The binder covered a patch of a DinB-like domain-containing protein from Bacteroidota where several helices lay between a pair of short strands and the C-terminal tail. This surface mixed aromatic and aliphatic side chains with histidines, charged groups and exposed backbone.

Target sequence: MQATIEHLEKIIQNYYRRMESIPEEEYARKPRPDKWSKKEIIGHLIDSAQNNIRRFIVTQYEDLPHIGYVQDPWVAFSDYQHAPSGELVVLWRLLNRQIVRILSGIGPETALRKCIMANGKEYTIEWMAADYCNHLLHHLHQVLELDPIAYP

Starting design, a 91-residue minibinder: SEEEEYEEIVERAADKVMYEVPNPKYEKKVKKALRKIVKKLRKEGASLEEVKIALENLAFQVRDGGDEGVKKLLKAVERDDLSAFELPLLR

Backbone model:
């Protein structure tokens, strides 16, 4: 767990100012009507943060909770296109700092507690936290137009 | 062994695909499709690390589409045309 926490801290530190520097018109540009704008991608990361906070917390006090969400309705109903990008970037940053705080309180036994996803499979908090960071990097490299990387 | 390493890459990529995909019936088909992609990449000279990068990034692209992303992957492999995906070595 400690390596994942340090990784998330570095992601927040390394990417926040770059995300902040993207002009509003670039954030809002839809490359196609059926593709997310960069702003909607950041909105998806906000949705991911909120839903994973729920997964990390509930899995500590419930056995095998069923916790999933559907990404497209979340983005559509949140209307990120009409939000200022600066507010979304701040919200993204603050939610991820809260995730660091939550994960930092999870001991090694608790990190092995599991939830069940929509696919019917069980996942540990430890696995979900590592996947959260990798999913975050995937989309940040998409928004910042950076090369793909191998994820830990 | 080298074959075990490639199978591990396939298993990890399949786990990423299936994590947010609501229909579990696709898992066997996804693994089969990923193995075919690995075979194609190796035939074209990709290193172990290059295959790892390609499959991990492909997995997130497929996952982004949910069930439809899986169907898109399966069709692309059947047609031997992966151009709809952003692969570092296969564009």
């Amino acid at each position: 767990m400690q390596a994942t926490i340090e990784h998330l801290e570095k992601i927040i530190q390394n990417y926040y100012r770059r995300m902040e520097s993207i002009p509003e018109e670039e954030y809002a540009r839809k490359p196609r009507p059926d593709k997310w704008s960069k702003k909607e991608i950041i909105g998806h990361l906000i949705d991911s943060a909120q839903n994973n906070i729920r997964r990390f917390i509930v899995t500590q006090y419930e056995d095998l909770p069923h916790i999933g969400y559907v990404q497209d309705p979340w983005v559509a109903f949140s209307d990120y296109q009409h939000a200022p990008s600066g507010e979304l970037v701040v919200l993204w940053r603050l939610l991820n700092r809260q995730i660091v705080r939550i994960l930092s309180g999870i001991g090694p036994e608790t990190a092995l507690r599991k939830c069940i996803m929509a696919n019917g499979k069980e996942y540990t908090i430890e696995w979900m936290a590592a996947d959260y960071c990798n999913h975050l990097l995937h989309h940040l490299h998409q928004v910042l137009e950076l090369d793909p990387i191998a994820y830990p | 062994s080298e074959e075990e390493e490639y199978e591990e890459i396939v298993e990890r990529a399949a786990d990423k695909v299936m994590y947010e995909v609501p229909n579990p019936k696709y898992e066997k088909k996804v693994k089969k499709a990923l193995r075919k992609i690995v075979k194609k990449l190796r035939k074209e000279g990709a290193s172990l690390e290059e295959v790892k990068i390609a499959l991990e990034n492909l997995a997130f692209q497929v996952r982004d589409g949910g069930d439809e992303g899986v169907k898109k992957l399966l069709k692309a492999v059947e047609r031997d045309d992966l151009s709809a995906f952003e692969l570092p070595l296969l564009r």

All structures and outcomes described here were computational predictions from a structural model, plausible but not measured by experiment.

At the start, Y19 on binder helix 1 lay against target M117, Y123, W127, M128 and D131 and hydrogen-bonded to target R55. Binder D15 and E27 formed salt bridges with target K121. Binder helix 3 ran from the target's tail, at I149 to Y151, to the target helix bearing D131 and H138. Each mutant was made from the best design so far, called the parent, and compared with it.

## Mutant 1: N57->H and L90->S

With N57->H in helix 3 and L90->S in a loop, the modelled interaction got stronger. Histidine kept the asparagine's hydrogen bonds to target Y151 and the backbone of target I149, and added packing against target P148 and Y151. Binder position 90 had no stable contact with the target before or after, so the histidine was the likelier cause, though it was not tested alone. Both substitutions were carried forward.

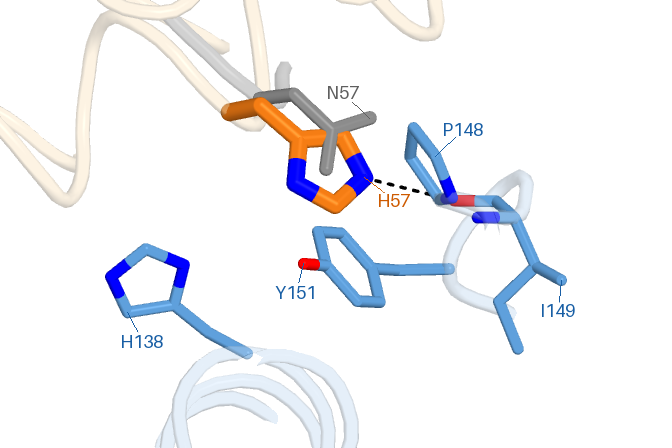
N57->H, with the old side chain in gray, the new one in orange, and target H138, P148, I149 and Y151 in blue. These views use one predicted model apiece and draw its polar contacts as dashes; the discussion ignores those that don't recur across predictions.

## Mutant 2: H57->M

The H57->M mutant was predicted to bind more weakly, and the parent was kept. Methionine still rested on target P148, but lost the hydrogen bonds to target I149 and Y151 and the packing on Y151. Binder Y19 also lost contact with target R55, M128 and D131. The target's tail seemed to need a polar partner here as well as a surface to lie against.

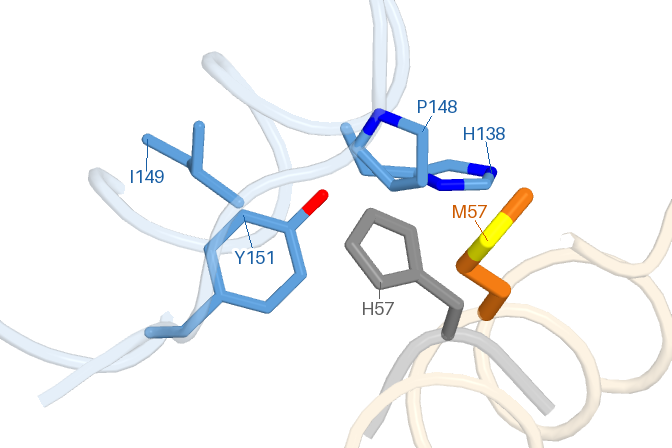
H57->M beside target H138, P148, I149 and Y151.

## Mutant 3: E56->F

E56->F, in helix 3, made binding less likely by the model and was dropped. The glutamate had both packed against target Y151 and hydrogen-bonded to its backbone, whereas phenylalanine only packed. New contact between binder K52 and target A150 apparently did not make up for removing the acidic group.

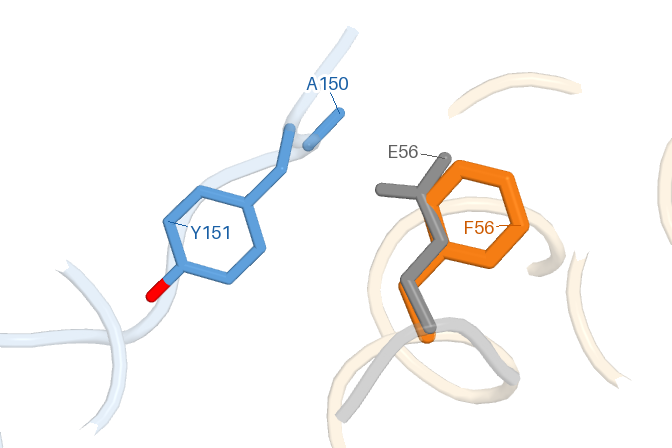
E56->F next to target A150 and Y151.

## Mutant 4: E56->L and F60->T

Combining E56->L with F60->T weakened the modelled interaction, so neither was kept. Leucine only grazed target Y151. One helical turn along, binder F60 had lain against target N134, H135, H138 and Y151, of which the smaller threonine reached only H138. Binder H57 gained contacts with target H138 and binder D64 with target H44, while binder Y19 lost those with target R55, M128 and D131. The missing ring probably mattered, but the two substitutions were not separated.

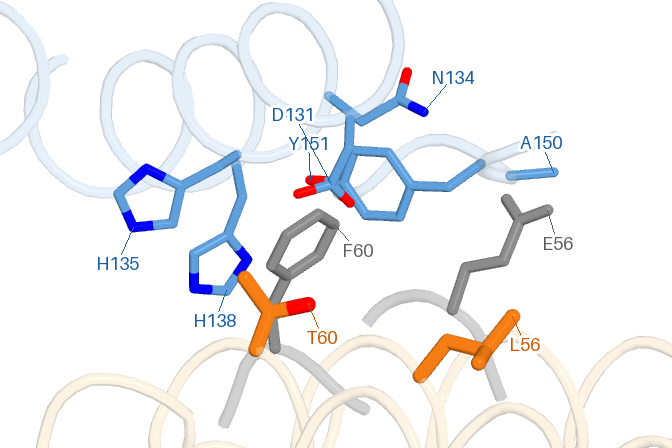
F60->T and E56->L with target D131, N134, H135, H138, A150 and Y151.

## Mutant 5: E49->R and R63->K

The helix 3 pair E49->R and R63->K left the design far less likely to bind, by the model, and was discarded. In the parent, binder E49 had only brushed target A150, while binder R63 formed a salt bridge with target D131. The mutant could not be placed reliably on the target, leaving its contacts unknown. The charge reversal, the shorter reach of lysine, or both could have been responsible.

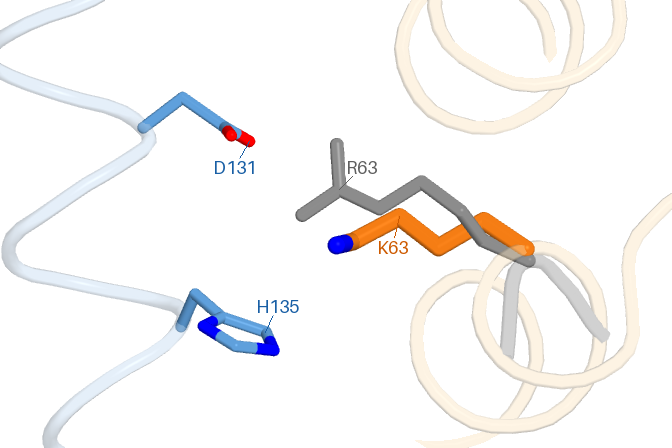
R63->K near target D131 and H135, with the mutant laid onto the parent's pose.

## Mutant 6: I53->M

With I53->M in helix 3, the design was predicted to bind more tightly and became the parent. Methionine lay against target P148, I149 and A150, just as isoleucine had, and binder E56 lost its packing on target Y151. These contacts did not explain the gain, though a flexible, unbranched side chain may have followed the tail more closely.

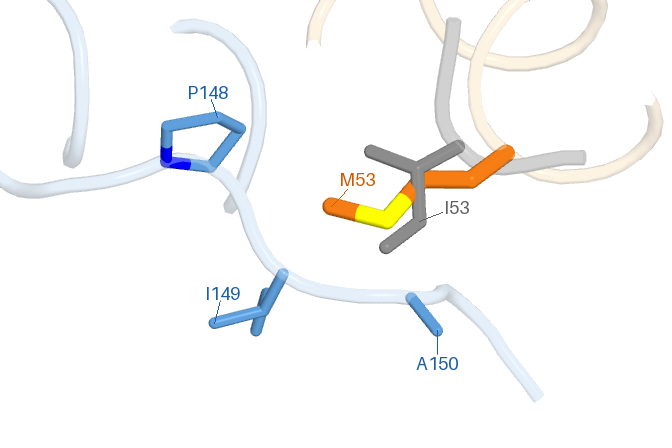
I53->M against target P148, I149 and A150.

## Mutant 7: Y19->F

With Y19->F in helix 1, the modelled interaction got weaker, and tyrosine stayed. Phenylalanine retained the packing on target M117, Y123, W127 and M128 and touched target R55, but could not hydrogen-bond to it. Its contact with target D131 went too, as did the backbone hydrogen bond between binder D64 and target Q71. The hydroxyl, the only group removed, appeared to tie the ring to the polar edge of this hydrophobic patch.

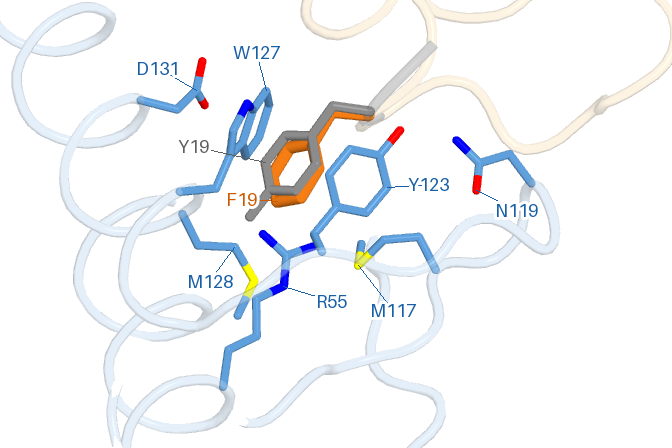
Y19->F among target R55, M117, N119, Y123, W127, M128 and D131.

## Mutant 8: E56->D

E56->D made the design more likely to bind, by the model, and was carried forward. In this parent the glutamate hardly reached target Y151, whereas aspartate packed against it. On helix 1, binder R12 gained a hydrogen bond to the backbone of target Y151, and binder D15 gained packing on target W127. Holding the same charge on a shorter side chain may have let the tail settle between the binder's helices.

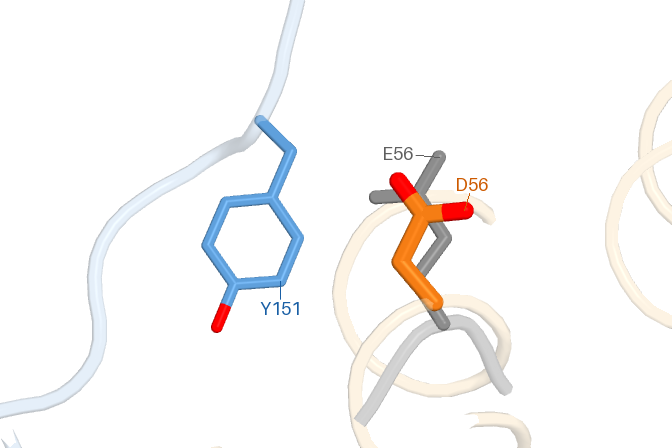
E56->D beside target Y151.

## Mutant 9: R12->M and Y19->W

A mutant carrying R12->M and Y19->W in helix 1 was predicted to bind far more weakly and was set aside. Arginine had hydrogen-bonded to the backbone of target Y151 and P152, while methionine made no lasting contact. Tryptophan still lay on target M117, Y123, W127 and M128, but lacked the tyrosine's hydrogen bonds to target N52, R55 and Y123. Binder K52 picked up a bond to the backbone of target Y151. Both substitutions removed polar contacts, so neither could be blamed alone.

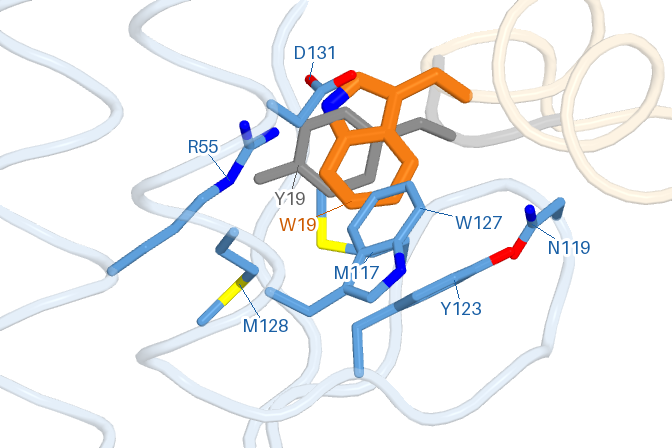
Y19->W surrounded by target R55, M117, N119, Y123, W127, M128 and D131.

## Mutant 10: D15->N and F60->N

Together, D15->N and F60->N greatly weakened the modelled interaction, and the parent stood. Binder D15 had formed a salt bridge with target K121 and contacted target Y123 and W127, while binder F60 had covered target N134, H135, H138 and Y151. The model found no dependable arrangement for the mutant complex. Losing a charge on helix 1 and a ring on helix 3 plausibly loosened both sides of the interface, in unknown proportions.

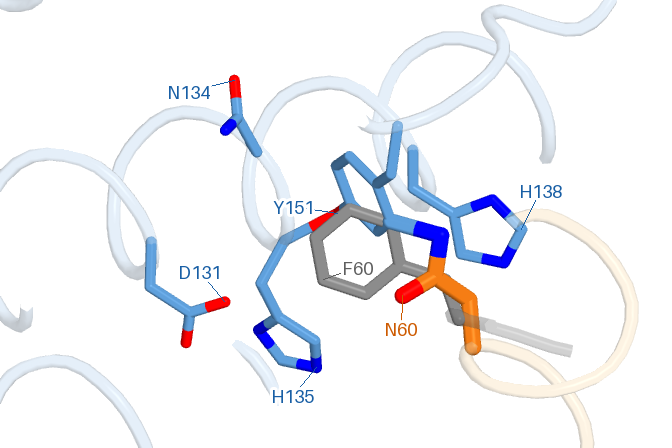
F60->N with target D131, N134, H135, H138 and Y151.

## Mutant 11: Y19->N

Y19->N made binding much less likely, by the model, and was not kept. Asparagine held none of the tyrosine's contacts, and the binder shifted on the target. Binder R12 lost its bond to target Y151, and binder M18 and P24 let go of target N119. A small polar side chain apparently could not replace the ring that anchored helix 1.

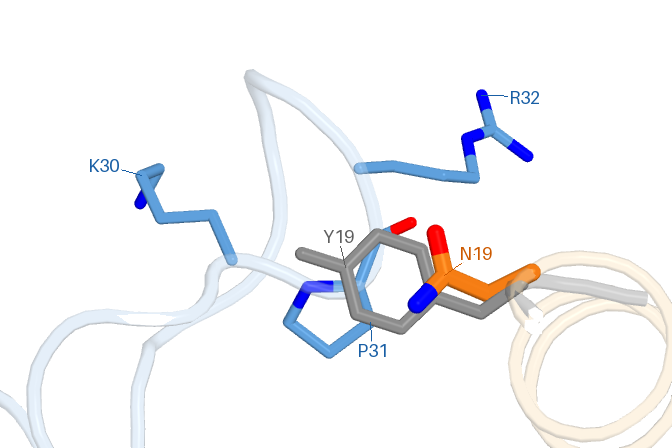
Y19->N with target K30, P31 and R32, showing the parent binder laid onto the mutant's pose.

## Mutant 12: D15->P

D15->P gave a design predicted to bind much more weakly, so aspartate remained. No trustworthy pose emerged to show new contacts. Proline lacked the charge for the salt bridge with target K121, and may also have distorted helix 1 where the aspartate had met target Y123 and W127.

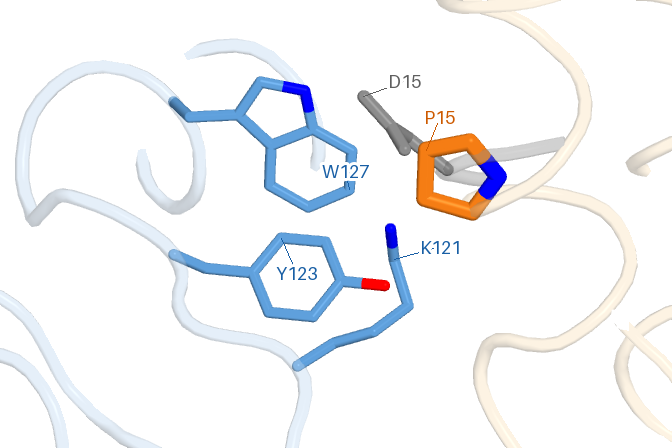
D15->P near target K121, Y123 and W127, with the mutant superimposed on the parent's pose.

## Mutant 13: M53->V and F60->W

When M53->V was paired with F60->W, the modelled interaction became far weaker, and both were dropped. The short valine lost methionine's hold on target P148, I149 and A150, while tryptophan touched the same target residues as phenylalanine had. On helix 1, binder R12, D15 and Y19 lost contacts with target Y151, W127 and R55, respectively. Lost packing on the tail, crowding by the larger ring, or both may have unsettled the fit.

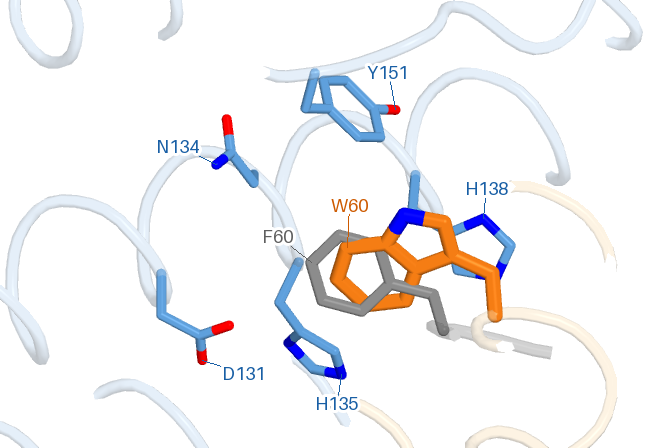
F60->W against target D131, N134, H135, H138 and Y151.

## Mutant 14: D56->N

After D56->N, the model rated the design far less likely to bind, and the parent was retained. Asparagine hydrogen-bonded to the backbone of target Y151 instead of packing on that residue. Around it, binder R12 lost its bond to target Y151, binder M53 its packing on target P148, and binder H57 its bond to target I149. Since the two side chains are nearly the same size, the negative charge probably helped organize this region, perhaps by positioning binder R12.

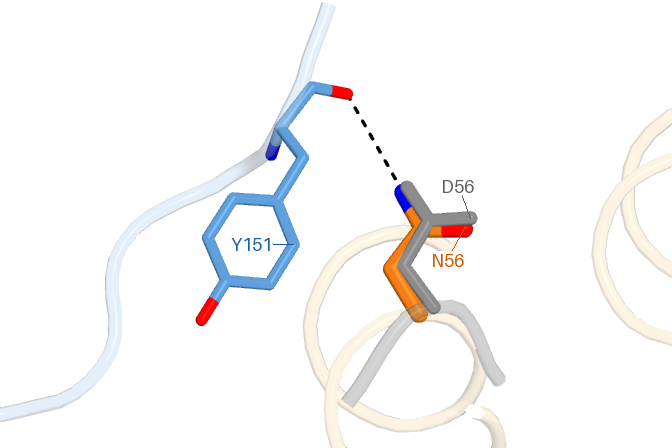
D56->N next to target Y151.

## Mutant 15: D64->W

With D64->W in helix 3, predicted binding was much weaker, and the substitution was discarded. Aspartate had packed on and hydrogen-bonded to target H138. Tryptophan kept the backbone hydrogen bond with target Q71, but lay against target W36, I41, H139 and Q142 instead. The broader packing seemed a poor exchange for a compact polar partner to the histidine.

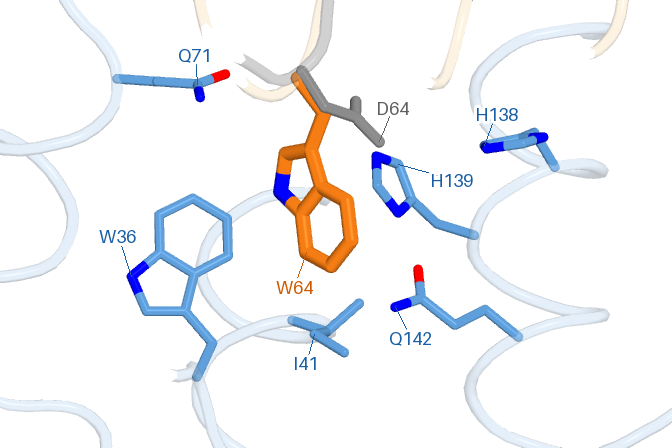
D64->W among target W36, I41, Q71, H138, H139 and Q142.

## Mutant 16: E27->V

E27->V, in helix 2, weakened the modelled interaction and was not adopted. Glutamate had lain along target K121 and formed a salt bridge with it, whereas valine only skimmed target N119. The short, uncharged side chain presumably left the lysine less well paired.

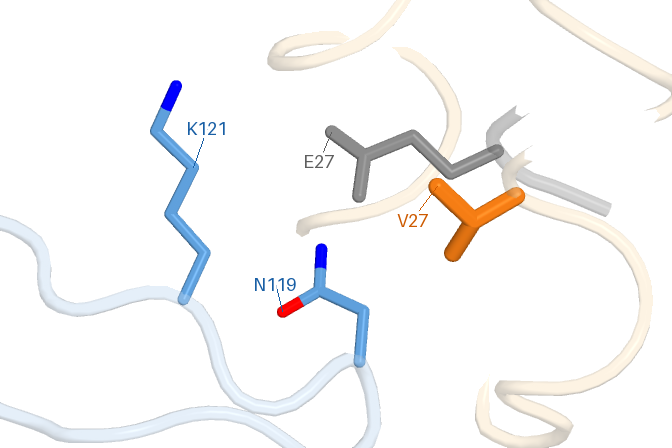
E27->V beside target N119 and K121.

## The resulting design

The best design was mutant 8, which carried I53->M, E56->D, N57->H and L90->S. It was predicted to bind far more tightly than the starting design, and the model was confident of its interface.

Final sequence: SEEEEYEEIVERAADKVMYEVPNPKYEKKVKKALRKIVKKLRKEGASLEEVKMALDHLAFQVRDGGDEGVKKLLKAVERDDLSAFELPLSR

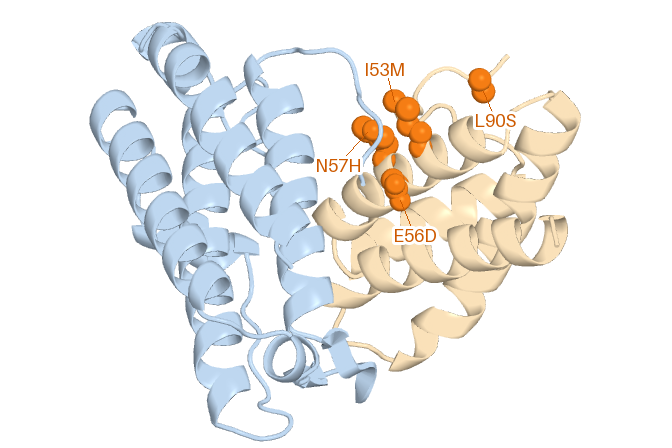
The whole final complex, with the target in pale blue, the binder in pale orange, and the side chains that differ from the start as orange spheres.

## What the target wanted from a binder

On the strand side of the site, the predictions favored tyrosine at binder position 19, with its ring on target M117, Y123, W127 and M128 and hydrogen bonds to target N52 and R55. They also favored acidic residues at binder positions 15 and 27, facing target K121, although the charge at 15 was never tested in isolation.

Along the target's tail, where the gains arose, the model preferred a flexible hydrophobic methionine at binder position 53, a short acidic aspartate at 56, and a histidine at 57 that could both pack and hydrogen-bond. Further along helix 3, it preferred binder D64 beside target H138. Binder F60, R63 and R12 also looked worth keeping, for the patch around target H135, for target D131 and for the tail's backbone, respectively, but each was changed only in double mutants.

The predictions argued against removing interface charges, putting proline in helix 1, and trading hydrogen-bonding side chains for hydrophobic bulk. Even near matches in shape, such as Y19->F and D56->N, were predicted to bind more weakly, the latter by a wide margin.